# A nanobody against a Citrobacter helix-turn-helix regulator

The starting design is a nanobody whose three CDR loops sit against a partly helical face of its target, a Citrobacter helix-turn-helix transcriptional regulator. All structures and binding changes here come from computation, not experiment.

Target sequence: MAVTVLTNNSYLRIGIKELMRNSNLMDDVIVLDLDSFNSLYELIGELEVLRLPKNKRLTYVGSKSIIFRLMDKLNPIPVSESLLRIKNDISAIKLSTFKELKEMVNQYHQLSLLTVRERQCLHALCQEENILRSAKLTNMTEKTFYTMVRNVTSKLNLQGLLQLRVFLSKEF

Starting nanobody: QVQLQESGGGLVQAGGSLRLSCAASGSTDGILGMGWYRQAPGKQREFVAISPKYAIDYAGSVKGRFTISRDNAKNTVYLQMNSLEPEDTAVYYCNVVIRYVHYWGQGTQVTVSA

Computed backbone of the complex, before any changes:
């Protein structure tokens, strides 16, 4: 029985499979390498297309990609260290269900964490590449607009406007 | 608009092999998966195999006998069918998933004689 590892990194796939080879816990677990996906859309698509049994449990590995940051509430495991540490962390952490993953991703796609004003700022950012012109599209001062952008990046666990624009381009 | 072109079907004796191909062209950005379904006369279309980006899934009835593979540069999916049985007789449909929407080919007939 081998754990399922969803990754474009063949060394990571082989390493995790071998490390977990005789683990009773890993027959029902899927390890998602968040660094292998370009968007939450793609991540969900991989699992939807696979038609997985609903009793499968998920865990996540990766580094500092935008997807890794967006997935923070599901306790993704950093792969900066040894495979033994990854094995121990998988055994110790709370695994998630596909339903929980879909609900979290839906919150990002619906922007349900954001206020109406914050969503207005995102819509303006989608319409204009220039931040100052984006601010002018709203009924806000530039100071208020930049404050809203900082609030949005904080709520999404993103490191500023550049990551926010990547998130918007990949998910909308 | 997505166009799916299937090939490789035909008549084969039990125990034989066939290889199906399906090439996707047109608006193919954002393919989530490529795969195969089949429909025998008088039955509902049933799952055969699917390949998203990093994994592969098979129906239990074909596992070990059929192998799915992809050439992502050509947006082409293959189904290698070995140890064919008369129960595998069906129209085989290419399936491509884009933006969670399933697109289907016209189908190719596979007939396995006893």

CDR1 and CDR3 meet the target helix around Tyr41, while CDR2 lies over target Glu46 and reaches neighbouring segments. Numbering is sequential along each chain, and residues are the binder's unless marked as the target's.

1. Q: Leu32 contacts target Tyr41 and Gly45; Ala55 contacts target Glu46 and Leu50. Is p.Leu32Glu with p.Ala55Tyr likely to make the binder stickier? A: No, it is predicted to be far less sticky. No reliable pose emerges; added charge or bulk could be responsible.

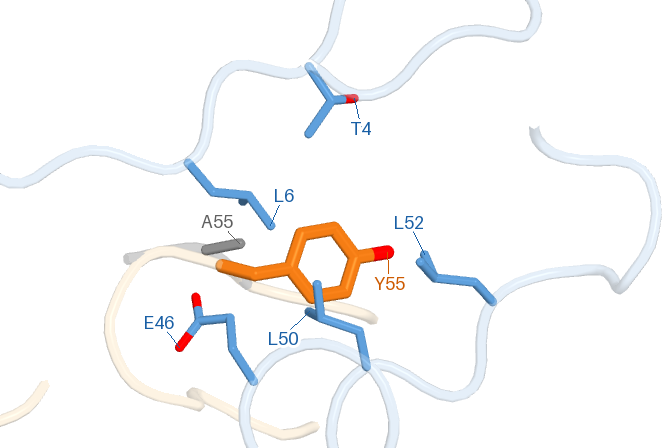
p.Ala55Tyr overlaid on the earlier pose, with the old side chain gray, the new orange, and target residues including Glu46 and Leu50 blue. Dashes in these pictures mark polar contacts in a single prediction; some don't hold up in repeat predictions, and the text doesn't count them.

2. Q: Leu32 rests on the target helix; Tyr54 nestles among target Leu6, Thr7, Asn8, Ser36, Phe37 and Glu46. Gain, loss or no change from p.Leu32Ile with p.Tyr54Lys? A: A large predicted loss. The mutant's placement is uncertain; lysine may be a poor substitute for the ring.

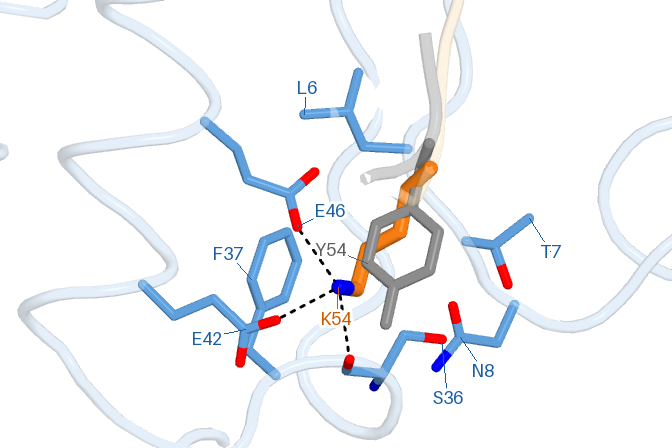
p.Tyr54Lys near target Leu6, Ser36, Phe37 and Glu46.

3. Q: Imagine the current lead with only p.Leu32Asp and p.Tyr54Lys, altering those same helix and pocket contacts. How would its affinity compare? A: Far lower computed affinity. Without a dependable pose, the two edits' effects are hard to separate.

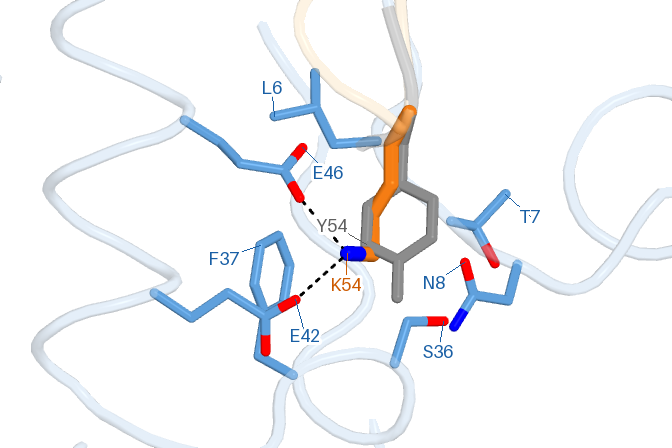
p.Tyr54Lys beside target Thr7, Asn8 and Ser36.

4. Q: Pro52 touches target Glu46, Val49 and Leu50; Tyr100 touches target Tyr41 and Ile44. I need a binder at least as good as the current lead. Does p.Pro52Gly with p.Tyr100Phe clear that bar? A: Yes, it is predicted to match the lead, which stays. Gly52 makes little contact, and Val97 leaves target Val49. Phe100 loses a hydrogen bond but adds packing against target Gly45 and Glu48, perhaps compensating.

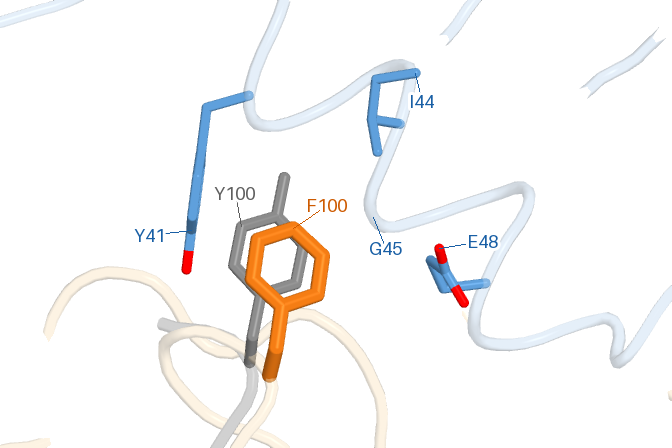
p.Tyr100Phe with target Tyr41, Ile44, Gly45 and Glu48.

5. Q: Tyr54 hydrogen-bonds to the backbone of target Ser36. I'm deciding whether to order p.Tyr54Phe: does it bind better or worse? A: Far worse; predicted binding drops. No convincing pose remains. Only the hydroxyl is removed, suggesting that its hydrogen bond matters.

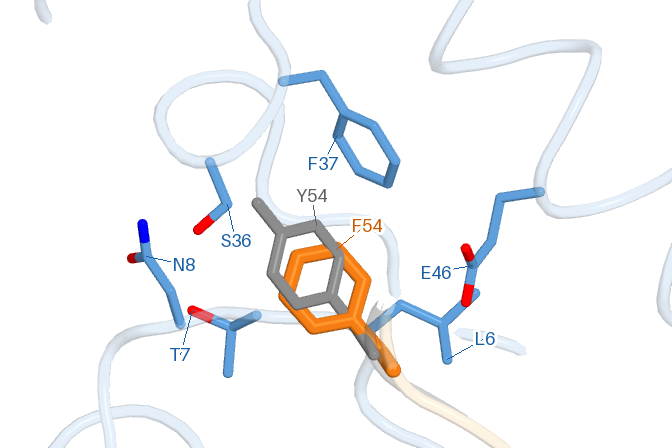
p.Tyr54Phe near target Ser36, Phe37 and Glu46.

6. Q: Leu32 lies against target Tyr41 and Gly45. Any binding penalty from p.Leu32Asp alone? A: Yes, a predicted penalty. Asp32 merely grazes target Val49, and Gly30, Arg99 and Tyr100 lose their hydrogen bonds to target Tyr41. Leucine's nonpolar bulk probably helps seat both loops.

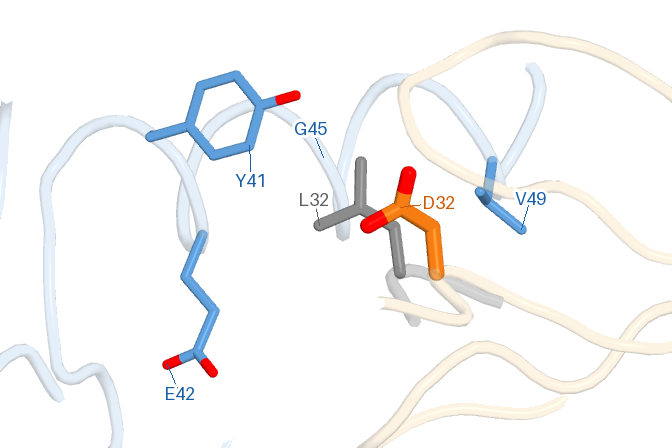
p.Leu32Asp with target Tyr41, Gly45 and Val49.

7. Q: Asp57 brushes target Leu50; Tyr100 contacts target Tyr41 and Ile44. Is p.Asp57Trp with p.Tyr100Arg likely to make the binder stickier? A: No, far less sticky in the model. The mutant cannot be placed reliably, so contacts offer no explanation.

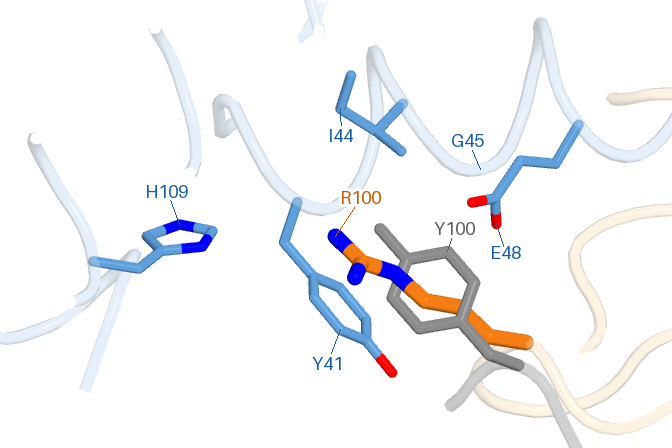
p.Tyr100Arg near target Tyr41, Ile44 and Glu48.

8. Q: Gly33 skims target Val49, and Tyr54 bonds to target Ser36. Gain, loss or no change from p.Gly33Met with p.Tyr54Phe? A: A large computed loss. The pose is unresolved. Removing the hydroxyl could suffice, as in mutant 5, leaving methionine's effect unknown.

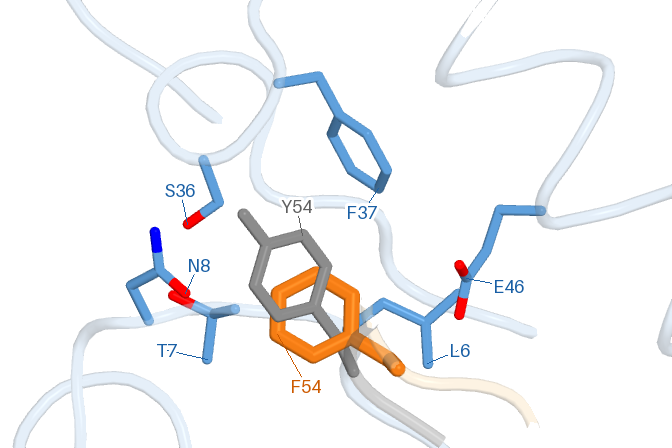
p.Tyr54Phe among target Leu6, Asn8 and Ser36.

9. Q: Ile56 has no lasting target contact. Imagine the current lead with only p.Ile56Phe: how would its affinity compare? A: Predicted affinity is comparable, and the lead stays. Phe56 only brushes target Leu50, probably too lightly to matter.

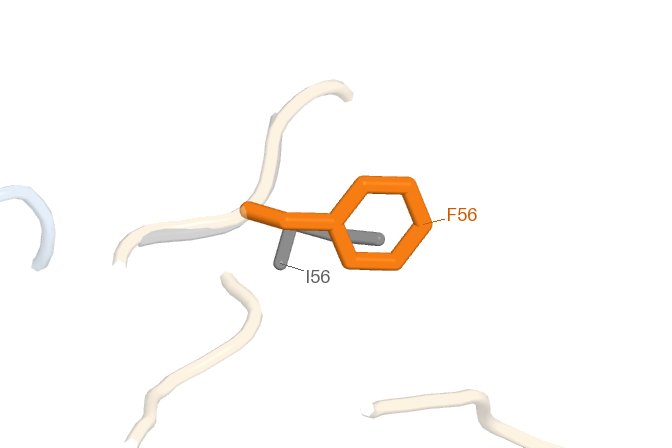
p.Ile56Phe, with no target residue close enough to draw.

10. Q: Leu32 leans on target Tyr41 and Gly45. I need to at least match the current lead; does p.Leu32Val clear that bar? A: No, its predicted binding falls short. Val32 contacts target Glu42 and Gly45, and the same hydrogen bonds vanish as in mutant 6. Nonpolar character seems insufficient without leucine's reach.

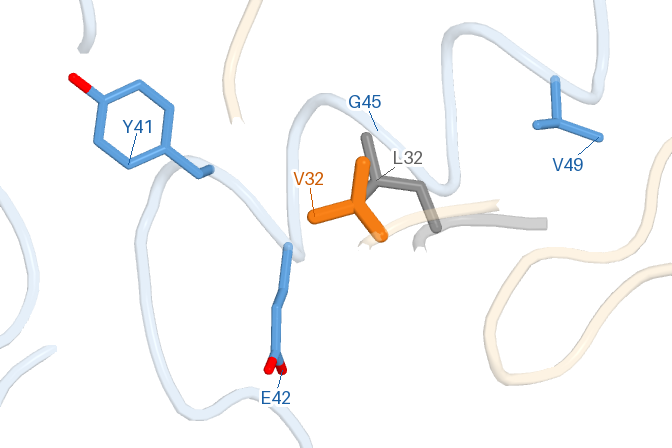
p.Leu32Val with target Tyr41, Glu42 and Gly45.

11. Q: Ala55 touches target Glu46 and Leu50; Arg99 touches target Tyr41. Before I order p.Ala55Met with p.Arg99Met, does it bind better or worse? A: Far worse, by prediction. No trustworthy pose emerges. Crowding at position 55 would also fit mutant 1, but neither mutant isolates it.

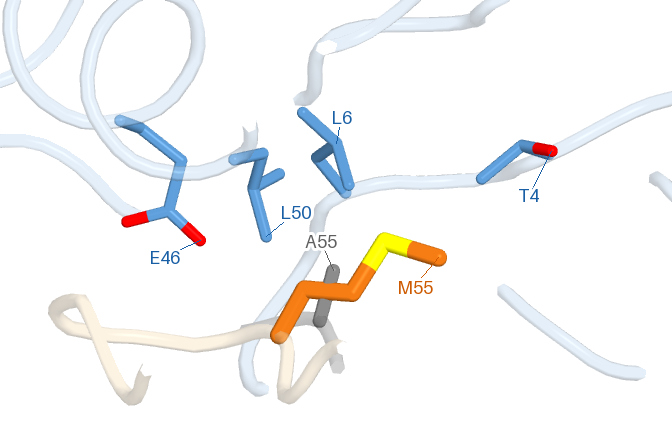
p.Ala55Met near target Leu6, Glu46 and Leu50.

12. Q: Leu32 meets target Tyr41, and Tyr54 fills the pocket beside target Ser36. Any binding penalty from p.Leu32Arg with p.Tyr54Arg? A: Yes, a heavy predicted penalty. Placement is uncertain; long, charged side chains may fit these packing sites poorly despite nearby target glutamates.

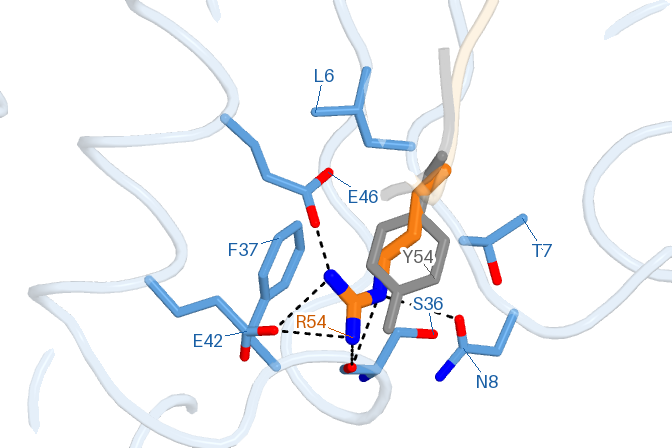
p.Tyr54Arg with target Ser36, Glu42 and Glu46.

13. Q: Pro52 rests on target Glu46, Val49 and Leu50, and Arg99 on target Tyr41. Is p.Pro52Val with p.Arg99Lys likely to make the binder stickier? A: No, it is expected to be far less sticky. No clear pose results. Branched valine might distort CDR2, though its effect is not isolated.

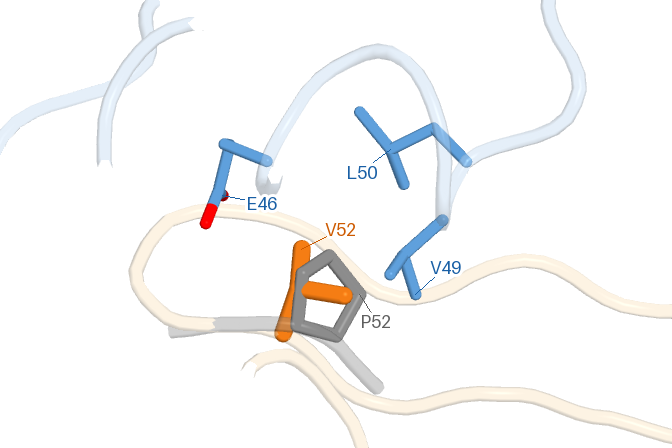
p.Pro52Val overlaid on the earlier pose, near target Glu46, Val49 and Leu50.

14. Q: Ile56 lacks steady contact; Tyr100 touches target Ile44 and bonds to target Tyr41's backbone. Gain, loss or no change from p.Ile56Leu with p.Tyr100Gly? A: A predicted loss. Neither new residue holds a contact, and Gly30 and Arg99 lose their bonds to target Tyr41. The missing ring is the likelier cause.

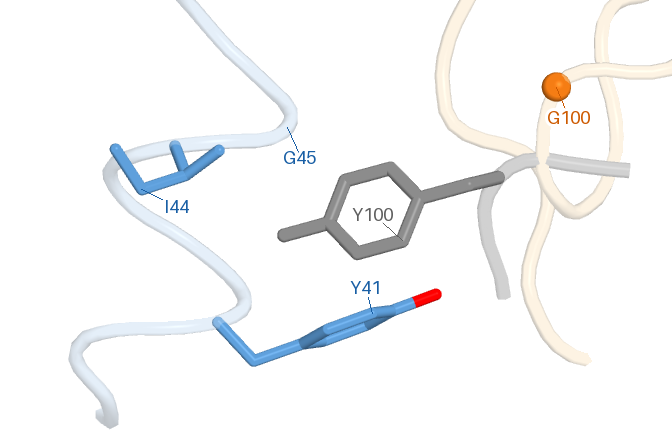
p.Tyr100Gly with target Tyr41, Ile44 and Gly45.

15. Q: Tyr54's side chain bonds to target Ser36, and its backbone to target Glu46. Imagine changing only p.Tyr54His: how would affinity compare? A: Higher predicted affinity; this becomes the current lead. His54 keeps both bonds and adds a side-chain hydrogen bond to target Glu46. Lys53 and Ala55 lose their backbone bonds to that glutamate, while Ala55 gains contact with target Leu6. Histidine's two ring nitrogens plausibly suit a pocket with two polar partners.

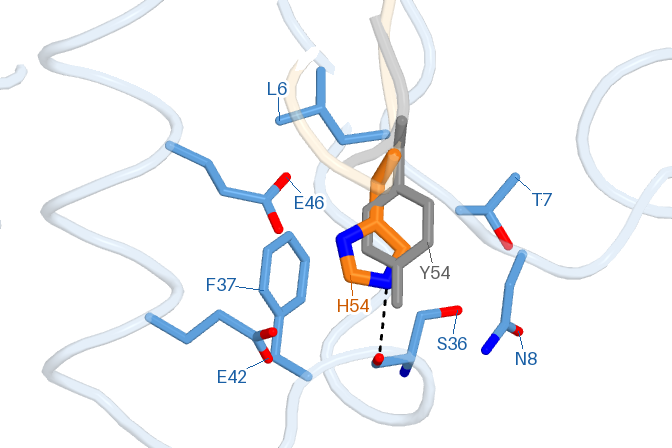
p.Tyr54His among target Leu6, Ser36, Phe37 and Glu46.

16. Q: Asp57 grazes target Leu50 and Arg51; Arg99 now lacks steady contact. I need to at least match the current lead. Does p.Asp57Asn with p.Arg99Lys manage that? A: Yes, it surpasses it in predicted binding, and both edits carry forward. Asn57 hydrogen-bonds to target Leu50's backbone and contacts target Leu52, while Lys99 only skims target Tyr41. His54 and Tyr100 gain bonds to the target backbone. Asparagine can donate a hydrogen bond where aspartate cannot, a plausible but unisolated cause.

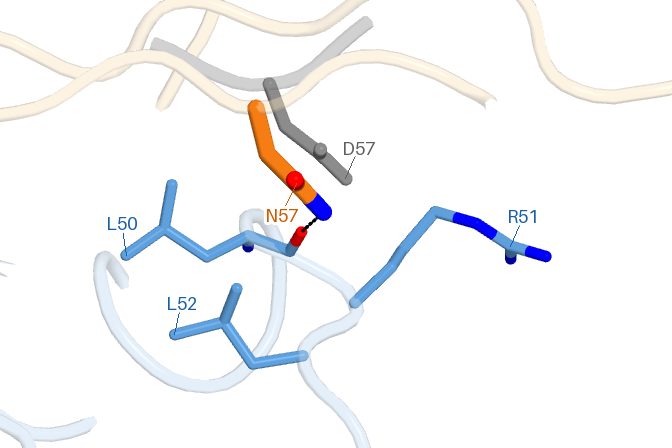
p.Asp57Asn with target Leu50, Arg51 and Leu52.

17. Q: His54's bonding partners include target Ser36 and Glu46; Tyr100's are target Tyr41 and Gly45. If I order p.His54Phe with p.Tyr100Arg, does it bind better or worse than the current lead? A: Far worse; modelled binding drops. Phe54 stays in the pocket without hydrogen bonds, and Arg100 trades its bonds for a salt bridge with target Glu48. Lost polar anchoring probably contributes, echoing mutant 5.

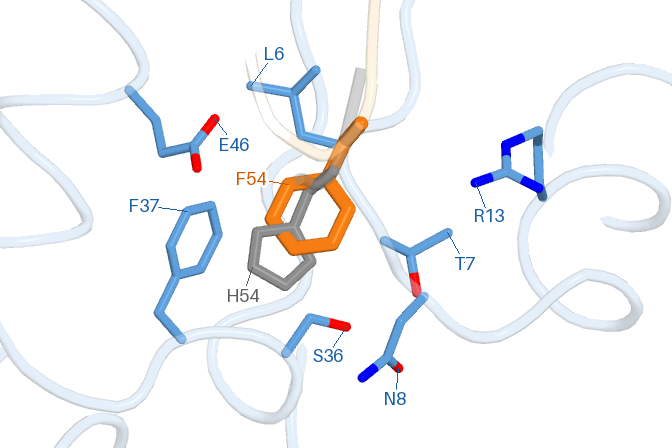
p.His54Phe near target Thr7, Arg13, Ser36 and Glu46.

18. Q: Pro52 contacts target Glu46, Val49 and Leu50; Lys53 forms a salt bridge with target Glu42. Any binding penalty from p.Pro52Ser with p.Lys53Leu? A: None; it is a predicted bonus, and the mutant takes the lead. Ser52 and Leu53's backbone hydrogen-bond to target Glu46, Leu53 lies against both glutamates, and His54 gains a bond to target Asn8. Together these may outweigh losing the salt bridge and the bonds to target Thr7 and Gly45.

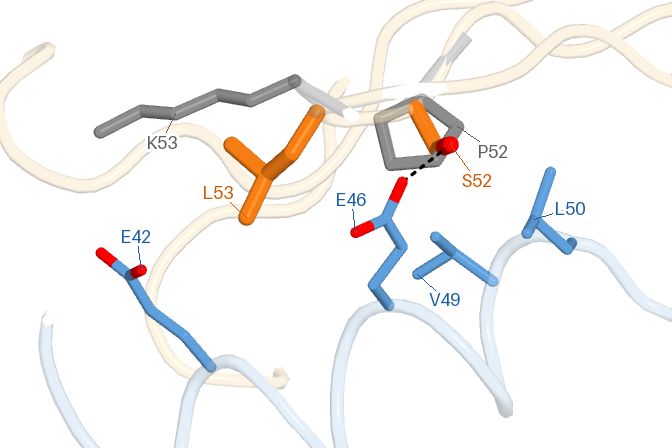
p.Pro52Ser and p.Lys53Leu with target Glu42, Glu46, Val49 and Leu50.

Mutant 18 is the best overall, predicted to bind far better than the start, with a confidently modelled interface. It carries p.Pro52Ser, p.Lys53Leu, p.Tyr54His, p.Asp57Asn and p.Arg99Lys.

Final nanobody: QVQLQESGGGLVQAGGSLRLSCAASGSTDGILGMGWYRQAPGKQREFVAISSLHAINYAGSVKGRFTISRDNAKNTVYLQMNSLEPEDTAVYYCNVVIKYVHYWGQGTQVTVSA

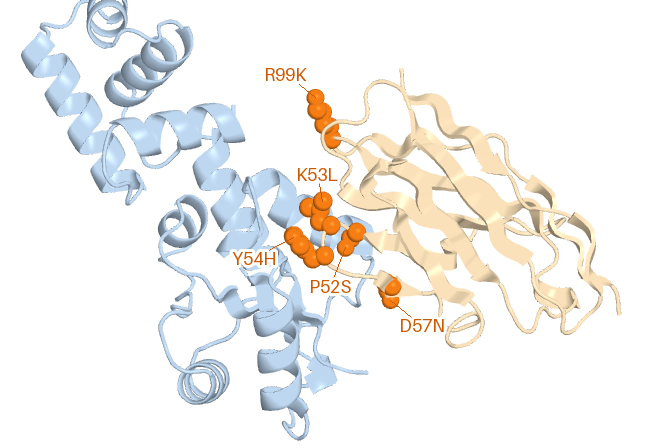
The final complex, with the target pale blue, the binder pale orange and side chains differing from the start as orange spheres.

The predictions favor an interface centred on CDR2 hydrogen bonds. Position 54 does best with a polar ring, histidine over tyrosine, bridging target Ser36 and Glu46. Small, polar Ser52 with nonpolar Leu53 is favored around target Glu46, as is a neutral donor, Asn57, beside target Leu50, though this evidence comes from paired edits. Against the target helix, the predictions favor leucine at 32 and an aromatic ring at 100.

They disfavor phenylalanine at 54 and shorter side chains at 32. Less certainly, they also argue against lysine or arginine at 54, bulk at 55, valine at 52, and glycine or arginine at 100.